# Reading a nanobody interface, mutation by mutation

A phenylalanine on a helix of our target, a DUF4878 domain-containing protein from Cytophagales, offers a nonpolar surface within an otherwise highly charged site.

Target sequence: MKTLIIKTLISGLLMFSFPSFGQITPKSTAEKFFKEYQSLGVAKSIDNLYASNRWMEFSADAISGLKTQLDGLTLDFVGKFYGYELVKEKKIGENYLFLTCIGRYDRQPIRFDFEFYKPNNSWQIHSFSFDDKFGEDLK

Starting nanobody: EVQLVESGGGLVQPGGSLTLSCAASGFTGDPDYAAWYRQAPGKKRELVAFIMSGGYKNYMDSVKGRFTISRDNAKNSVYLQMNSLRAEDTAVYYCAATFGRGSPLSWGQGTLVTVSS

A model of the two together, with the target as the first chain:
């Protein structure tokens, strides 16, 4: 896929509509968040997550609170982050989607919940939260 | 509107103990996240301890074994028991909490702890 992109750019004629690569999906958004969480840190990863929803400027206090809380999940408190696992996906119709992930840390697994909304043709983040309540994931 | 009020700060000698309290008002229900932060003069605010809604709690390394965070949901209160206090623990201590998933983080006004011989 990346090799195809490179070769296509060299030819100067680009047809990007055939494969689904480059499509923004809820799962790819969650994957990108965790990669950026590891490489760019808390603040940037949350900012990039919410960039998919231009209306979230009205939630600035909540976003700031999420940054503060997640920043507390550092090496000193929960240990090293090893990655995530998608554990639950639930739809409400075709345009609202819940994803639940487990973040794997040395001392404590953390549940991450993403809610996505598609008002027209594009998915946008609607809600992001995390906690330690794993029993709730099975409901 | 949620209000958090810290109390229990003061002047104490090295090796002494203090209990900080944080009382919440203007909200019914348990916090999803509660924490104590501290800020010494000229330093950035730092997380000291937290407790999550499912009961997981942890501490910064320098206070482990000396500080204990706890919560009394019936009194809408969060506590920080501080034992074996050191001069380096001198700071303004802030309570922080969220009420409802995705809600803003509420902060108290701070309570000063001074550890000096």
């Amino acid at each position: 896929m990346k090799t195809l992109i490179i070769k296509t750019l060299i030819s100067g004629l680009l047809m990007f509509s055939f494969p689904s690569f480059g499509q923004i999906t809820p799962k790819s958004t969650a994957e990108k968040f965790f990669k950026e969480y590891q490489s760019l840190g808390v603040a940037k990863s949350i900012d990039n997550l919410y960039a998919s929803n231009r209306w979230m400027e009205f939630s600035a206090d909540a976003i700031s609170g999420l940054k503060t809380q997640l920043d507390g999940l550092t090496l000193d408190f929960v240990g090293k982050f090893y990655g995530y696992e998608l554990v639950k996906e639930k739809k409400i119709g075709e345009n609202y989607l819940f994803l639940t992930c487990i973040g794997r840390y040395d001392r404590q697994p953390i549940r991450f919940d993403f809610e996505f909304y598609k008002p027209n043709n594009s998915w946008q983040i609607h809600s992001f939260s995390f906690d330690d309540k794993f029993g709730e994931d099975l409901k | 509107e949620v209000q958090l009020v810290e109390s229990g700060g003061g002047l104490v000698q090295p090796g002494g103990s203090l209990t900080l309290s944080c009382a919440a008002s203007g909200f019914t229900g348990d916090p999803d996240y509660a924490a104590w932060y501290r800020q010494a003069p000229g330093k950035k605010r730092e997380l000291v301890a937290f407790i999550m809604s499912g009961g997981y709690k942890n501490y910064m390394d320098s206070v482990k074994g000396r500080f204990t965070i706890s919560r009394d949901n019936a009194k809408n209160s969060v506590y920080l028991q501080m034992n074996s206090l050191r001069a380096e623990d001198t700071a303004v201590y802030y309570c922080a909490a969220t009420f409802g998933r995705g809600s803003p983080l509420s902060w108290g006004q701070g309570t000063l702890v001074t550890v000096s011989s």

All structures here are computed, and the changes in binding are predictions that no experiment has checked. Numbering is sequential along each chain, with no antibody scheme.

That phenylalanine, target F77, meets the binder's CDR2 and framework. CDR2 also reaches target loop residue D132, while CDR3 meets target D113 and D131. The starting nanobody is our initial running best.

## G54T

Can threonine replace this CDR2 glycine? Predicted binding is sharply reduced. The G54 backbone hydrogen-bonds to target D132, whereas the variant cannot be placed reliably. The loop may need a backbone shape that glycine adopts easily.

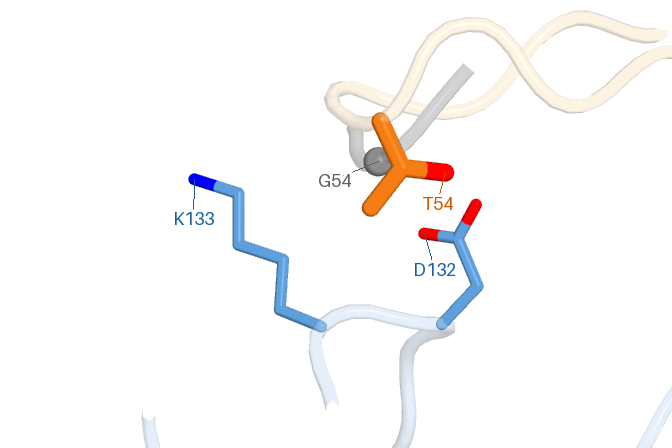
G54T overlaid on the earlier pose, with the old residue gray, the new orange, and target D132 and K133 blue. Dashes in these pictures mark polar contacts in a single prediction; the text follows the consensus of the predictions, so the two can differ.

## Y33E/F50L

What if two aromatic rings go? Predicted binding is greatly reduced. Y33 in CDR1 rests against target Q69, and F50 in CDR2 against target F77. Lost packing is plausible, but the variant has no dependable pose, and neither mutation is isolated.

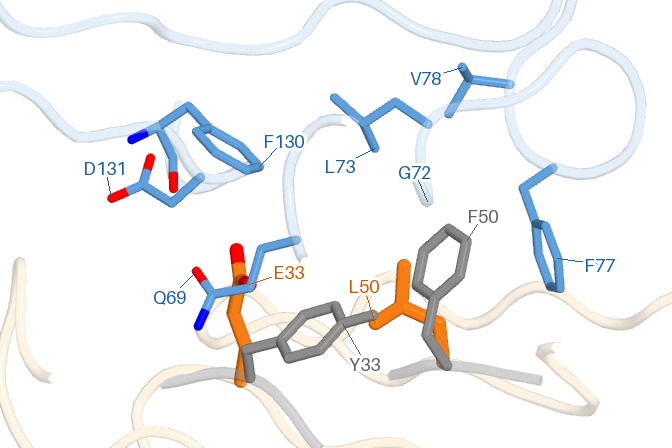
Y33E/F50L near target Q69, L73 and F77.

## M52F/N58W

And if CDR2 gains two aromatic residues? This also reduces predicted binding severely. M52 lies against target I110, D131 and D132, while N58 hydrogen-bonds to the target F77 backbone. The rings may crowd these spots, though their placement is uncertain.

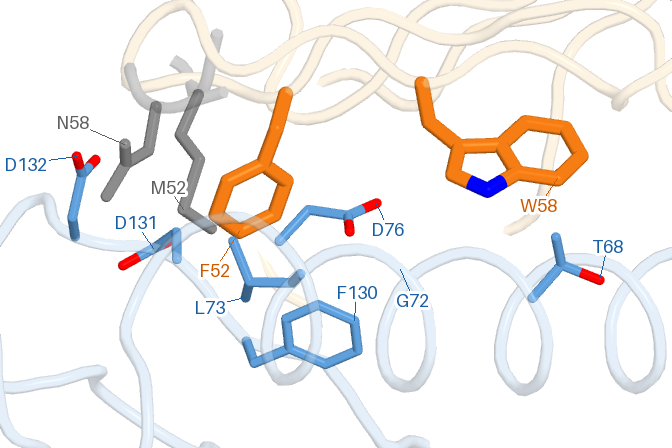
M52F/N58W near target L73, D76 and D132.

## S53G/R101K

What about trimming CDR2 and exchanging one positive residue for another in CDR3? Predicted binding improves, and this becomes the running best. Unlike S53, G53 only grazes target K133, which gains a salt bridge with binder D32. K101 keeps the bridge to target D113 and stays near positive R111, but here lacks arginine's bridge to D131 and hydrogen bond to S129. Either mutation could be responsible.

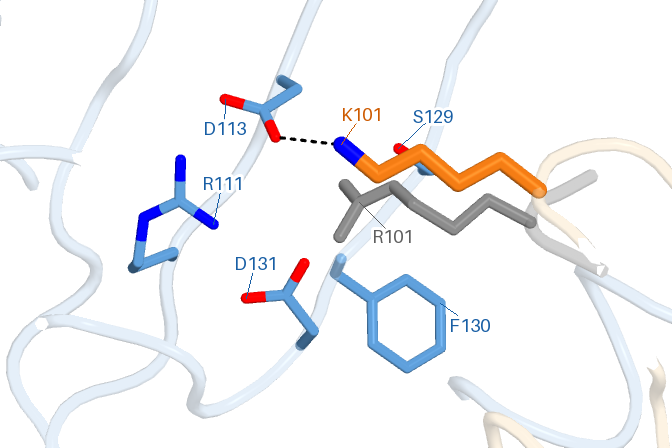
R101K among target R111, D113, S129 and D131.

## G102N

Does a polar side chain here in CDR3 matter? Predicted binding is essentially unchanged, so glycine stays. G102 brushes target A62, whereas N102 hydrogen-bonds to target S127, perhaps only repaying the cost of shedding water.

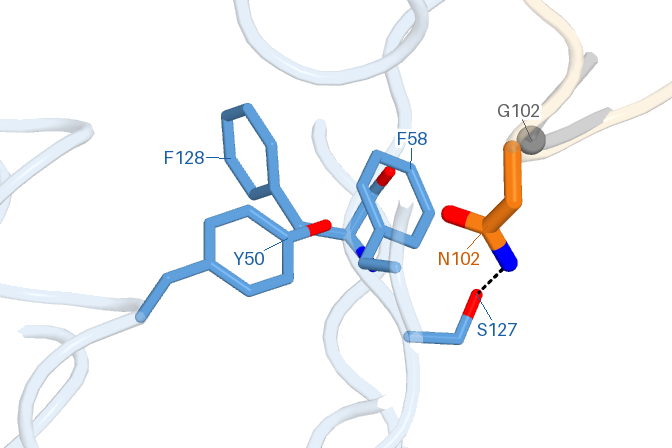
G102N beside target S127 and F128.

## F50M/M52E

Can CDR2 take a flexible chain and an acid? Predicted binding is heavily reduced, with no trustworthy pose. F50 normally touches target F77, and M52 spans target I110, F130, D131 and D132. Glutamate could be repelled by those aspartates, though losing the ring may also count.

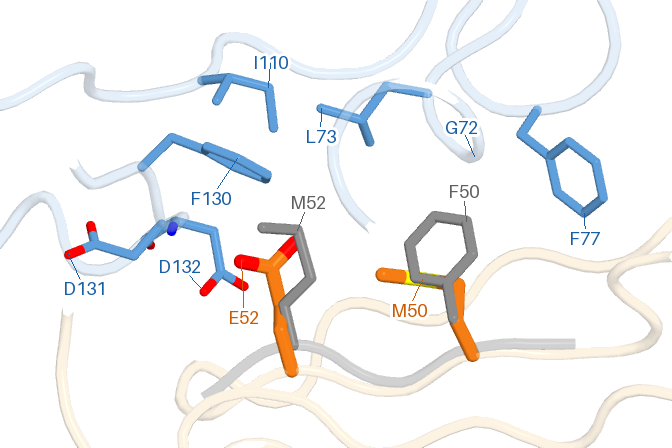
F50M/M52E overlaid on the earlier pose, near target F77, I110 and D131.

## D30N/Y33W

What follows from removing a charge and enlarging a ring in CDR1? Predicted binding is about the same, and neither mutation is kept. Position 30 makes no lasting contact either way, and W33 meets target Q69 as tyrosine does.

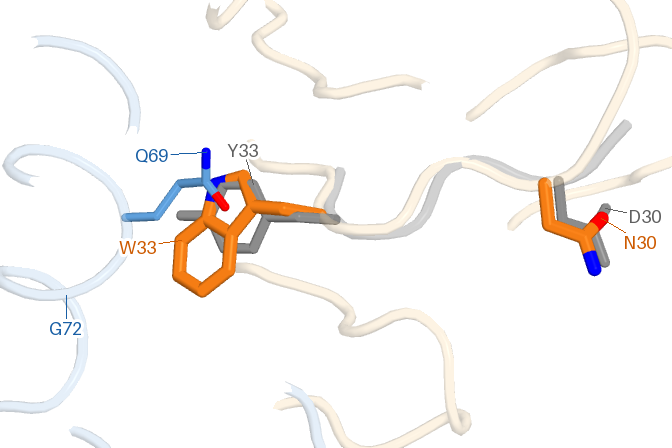
D30N/Y33W with target Q69 and G72.

## N58A

What happens when this CDR2 asparagine shrinks to alanine? Predicted binding is greatly improved, and N58A joins the running best. A58 gives up the hydrogen bond to target F77 but still touches that residue, while binder F50 gains contact with target L73. A small nonpolar group may allow closer seating, worth more than the bond.

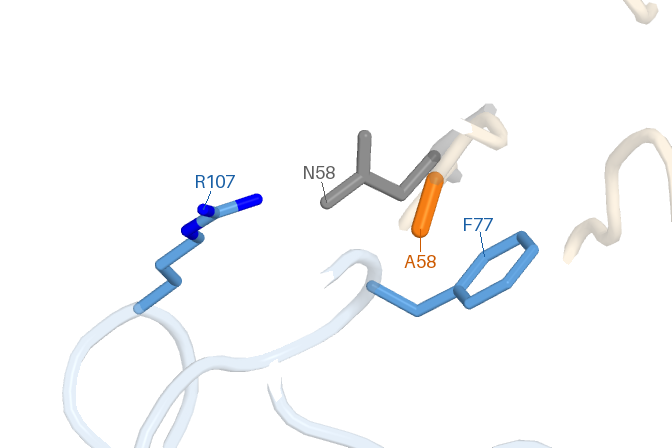
N58A beside target F77 and R107.

## Y56D

Can aspartate stand in for this CDR2 tyrosine? Predicted binding is strongly reduced. Y56 hydrogen-bonds to the target F77 backbone and lies against target V78, Q108 and D132. D56 hydrogen-bonds to Q108 but loses F77 and V78, and its charge probably repels D132.

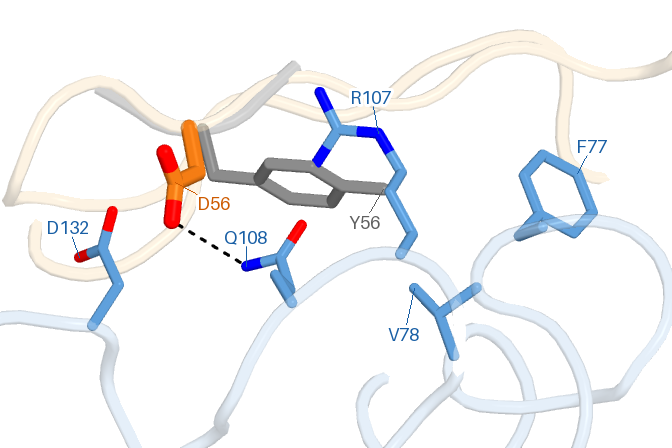
Y56D among target F77, V78, Q108 and D132.

## M52N/A58I

Suppose position 52 turns polar and 58 grows? Predicted binding is greatly reduced, and the pose is unresolved. Asparagine may poorly replace methionine against target I110 and F130, or isoleucine may crowd target F77.

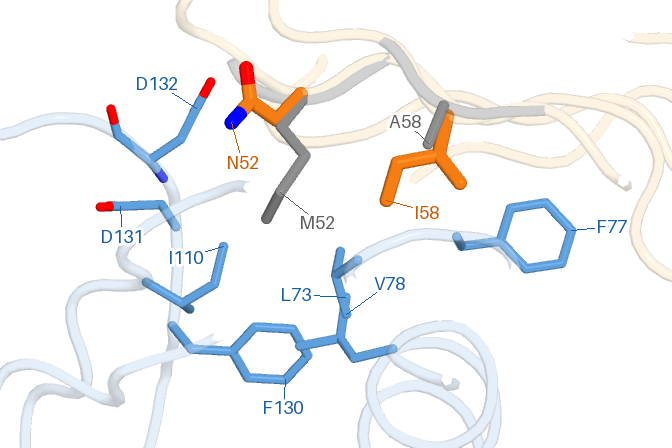
M52N/A58I overlaid on the earlier pose, near target F77, I110 and F130.

## Y33S/A58Y

Can a tyrosine move from CDR1 to CDR2? The exchange sharply reduces predicted binding and leaves no reliable pose. Serine may fall short of target Q69, while tyrosine may overfill alanine's place against target F77.

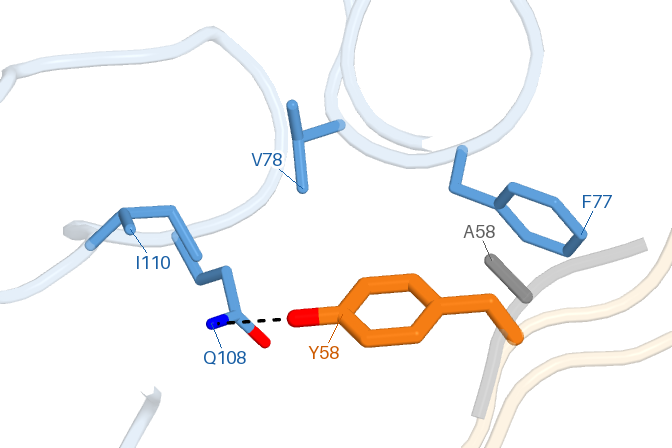
A58Y near target F77, V78 and Q108.

## G53S

What does restoring serine do? Predicted binding is practically unchanged, and G53 stays. S53 keeps the backbone hydrogen bond to target D132 and touches target K133, which loses its bridge to binder D32. This hints that R101K drove the earlier paired gain, although the background now includes A58.

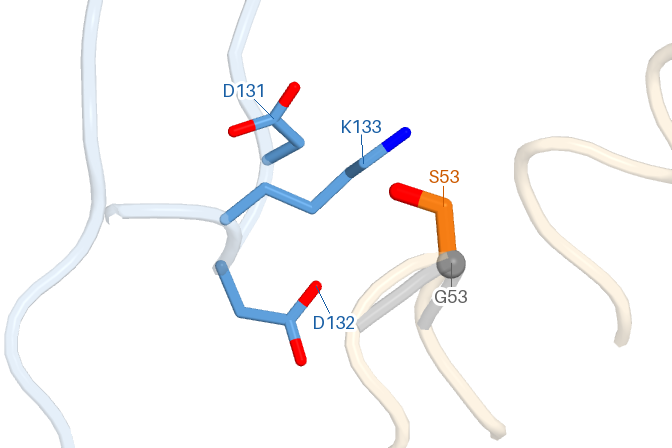
G53S beside target D131, D132 and K133.

## M52K/G53Y

How do lysine and tyrosine fare beside the target's aspartates? Predicted binding is severely reduced, with no convincing placement. Lysine may suit methionine's nonpolar partners, target I110 and F130, poorly, or tyrosine may disturb the backbone bond to target D132.

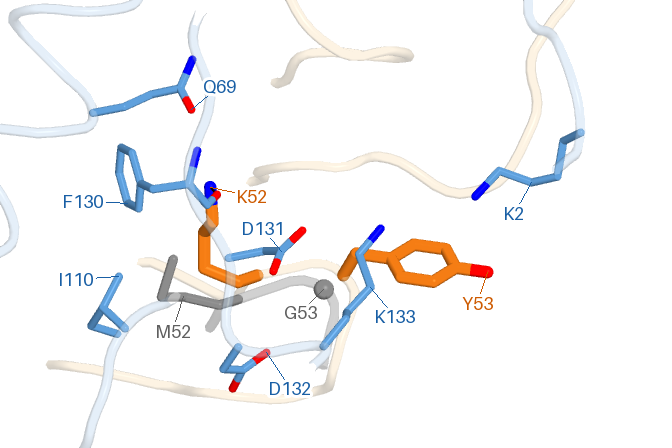
M52K/G53Y near target I110, F130 and D132.

## G54L/Y59I

What about two branched hydrophobic residues in CDR2? Predicted binding is again much reduced, and the pose uncertain. G54 bonds to target D132, whereas Y59 only skims target D76 and F77. G54T makes the glycine the likelier cause, without clearing Y59I.

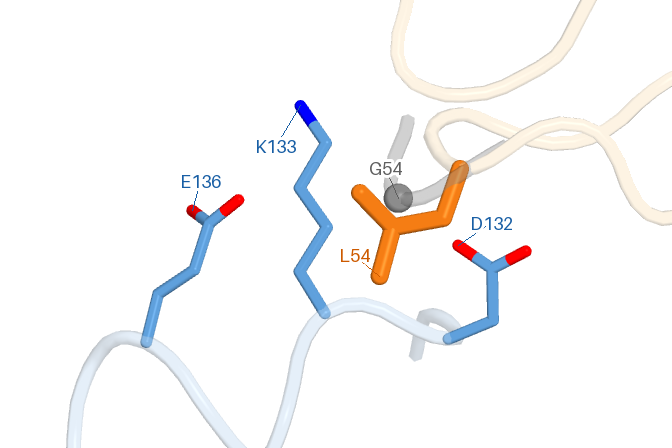
G54L near target D132, K133 and E136.

## Y56K

Would a positive charge suit position 56? Predicted binding is reduced, though less than with aspartate. K56 retains its contacts with target D132 but loses target F77, V78 and Q108, and binder M52 leaves target I110. Both substitutions suggest that tyrosine's ring and hydroxyl matter.

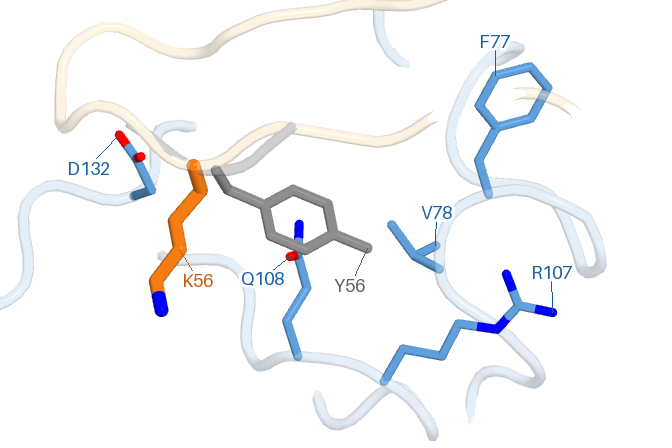
Y56K among target F77, V78, Q108 and D132.

## G53A

Does a methyl group at 53 register? Predicted binding is effectively unchanged, so glycine remains. Like serine, alanine preserves the backbone bond to target D132 and touches target K133, while binder D32 loses its salt bridge. These effects may cancel.

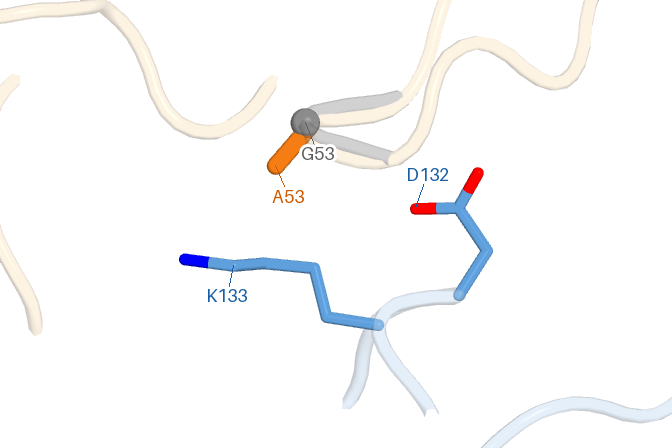
G53A beside target D132 and K133.

## G102N with A58 present

Does this mutation behave differently now? It leaves predicted binding roughly unchanged and is not kept. N102 again hydrogen-bonds to target S127, while binder K101 trades target D113 for E115 and leaves R111, apparently an even exchange.

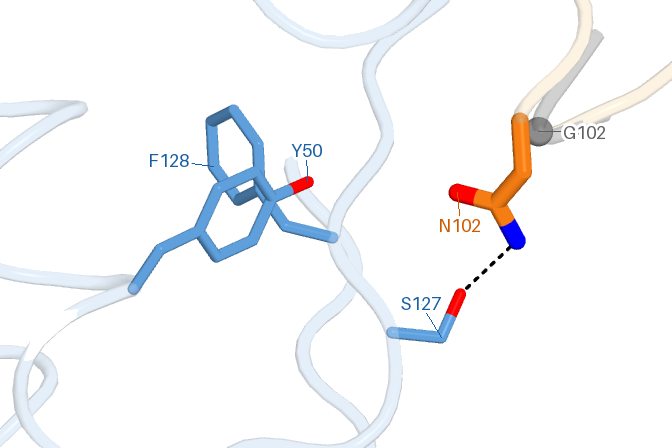
G102N near target Y50, S127 and F128.

## D32K/L105Y

What if CDR1 reverses a charge while CDR3 gains a ring? Predicted binding is greatly reduced. K32 replaces the salt bridge to target K133 with a like-charge pairing. Y105 keeps leucine's contact with target T68 and adds G65, while binder M52 loses target F130. Repulsion is a plausible cause, but neither mutation is tested alone.

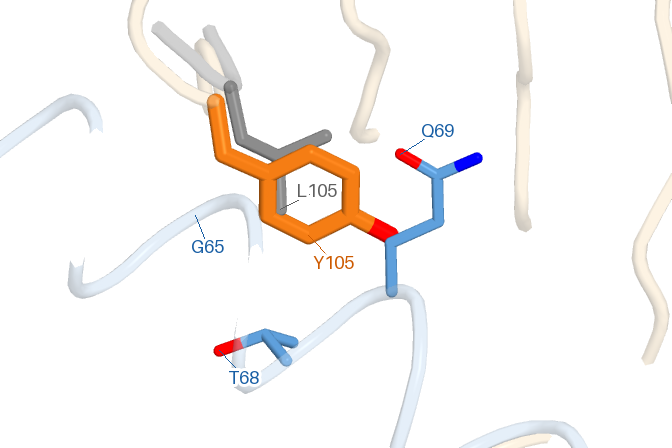
L105Y beside target G65, T68 and Q69.

## What this target wants

The overall best carries S53G/N58A/R101K, with a confidently modeled interface and greatly improved predicted binding over the start.

Final sequence: EVQLVESGGGLVQPGGSLTLSCAASGFTGDPDYAAWYRQAPGKKRELVAFIMGGGYKAYMDSVKGRFTISRDNAKNSVYLQMNSLRAEDTAVYYCAATFGKGSPLSWGQGTLVTVSS

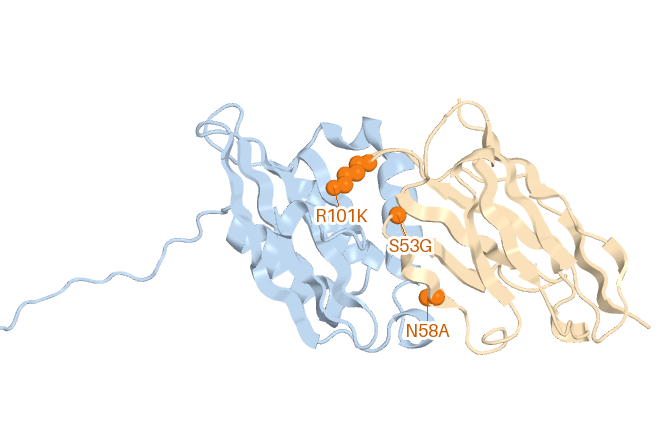
The final complex, with the target pale blue, the binder pale orange and side chains changed from the start as orange spheres.

The predictions favor an interface centered on CDR2. Around target F77, they favor small alanine at binder position 58 and tyrosine at 56, supported by L47, F50 and M60. At target D132, they favor backbone hydrogen bonds from binder positions 53 to 56, with glycine at 54 and glycine, alanine or serine at 53.

Paired mutations give more tentative support to binder methionine at 52, an aromatic residue at 33, and lysine at 101 facing the target's acidic strand residues.

The predictions argue against branched residues at binder position 54 and either charge at 56, and less certainly against bulk at 58, polar or aromatic replacements at 52, and positive charge at 32. They also suggest that fit can outweigh hydrogen bonding: adding a bond at 102 makes little difference, while the largest predicted gain gives one up at 58.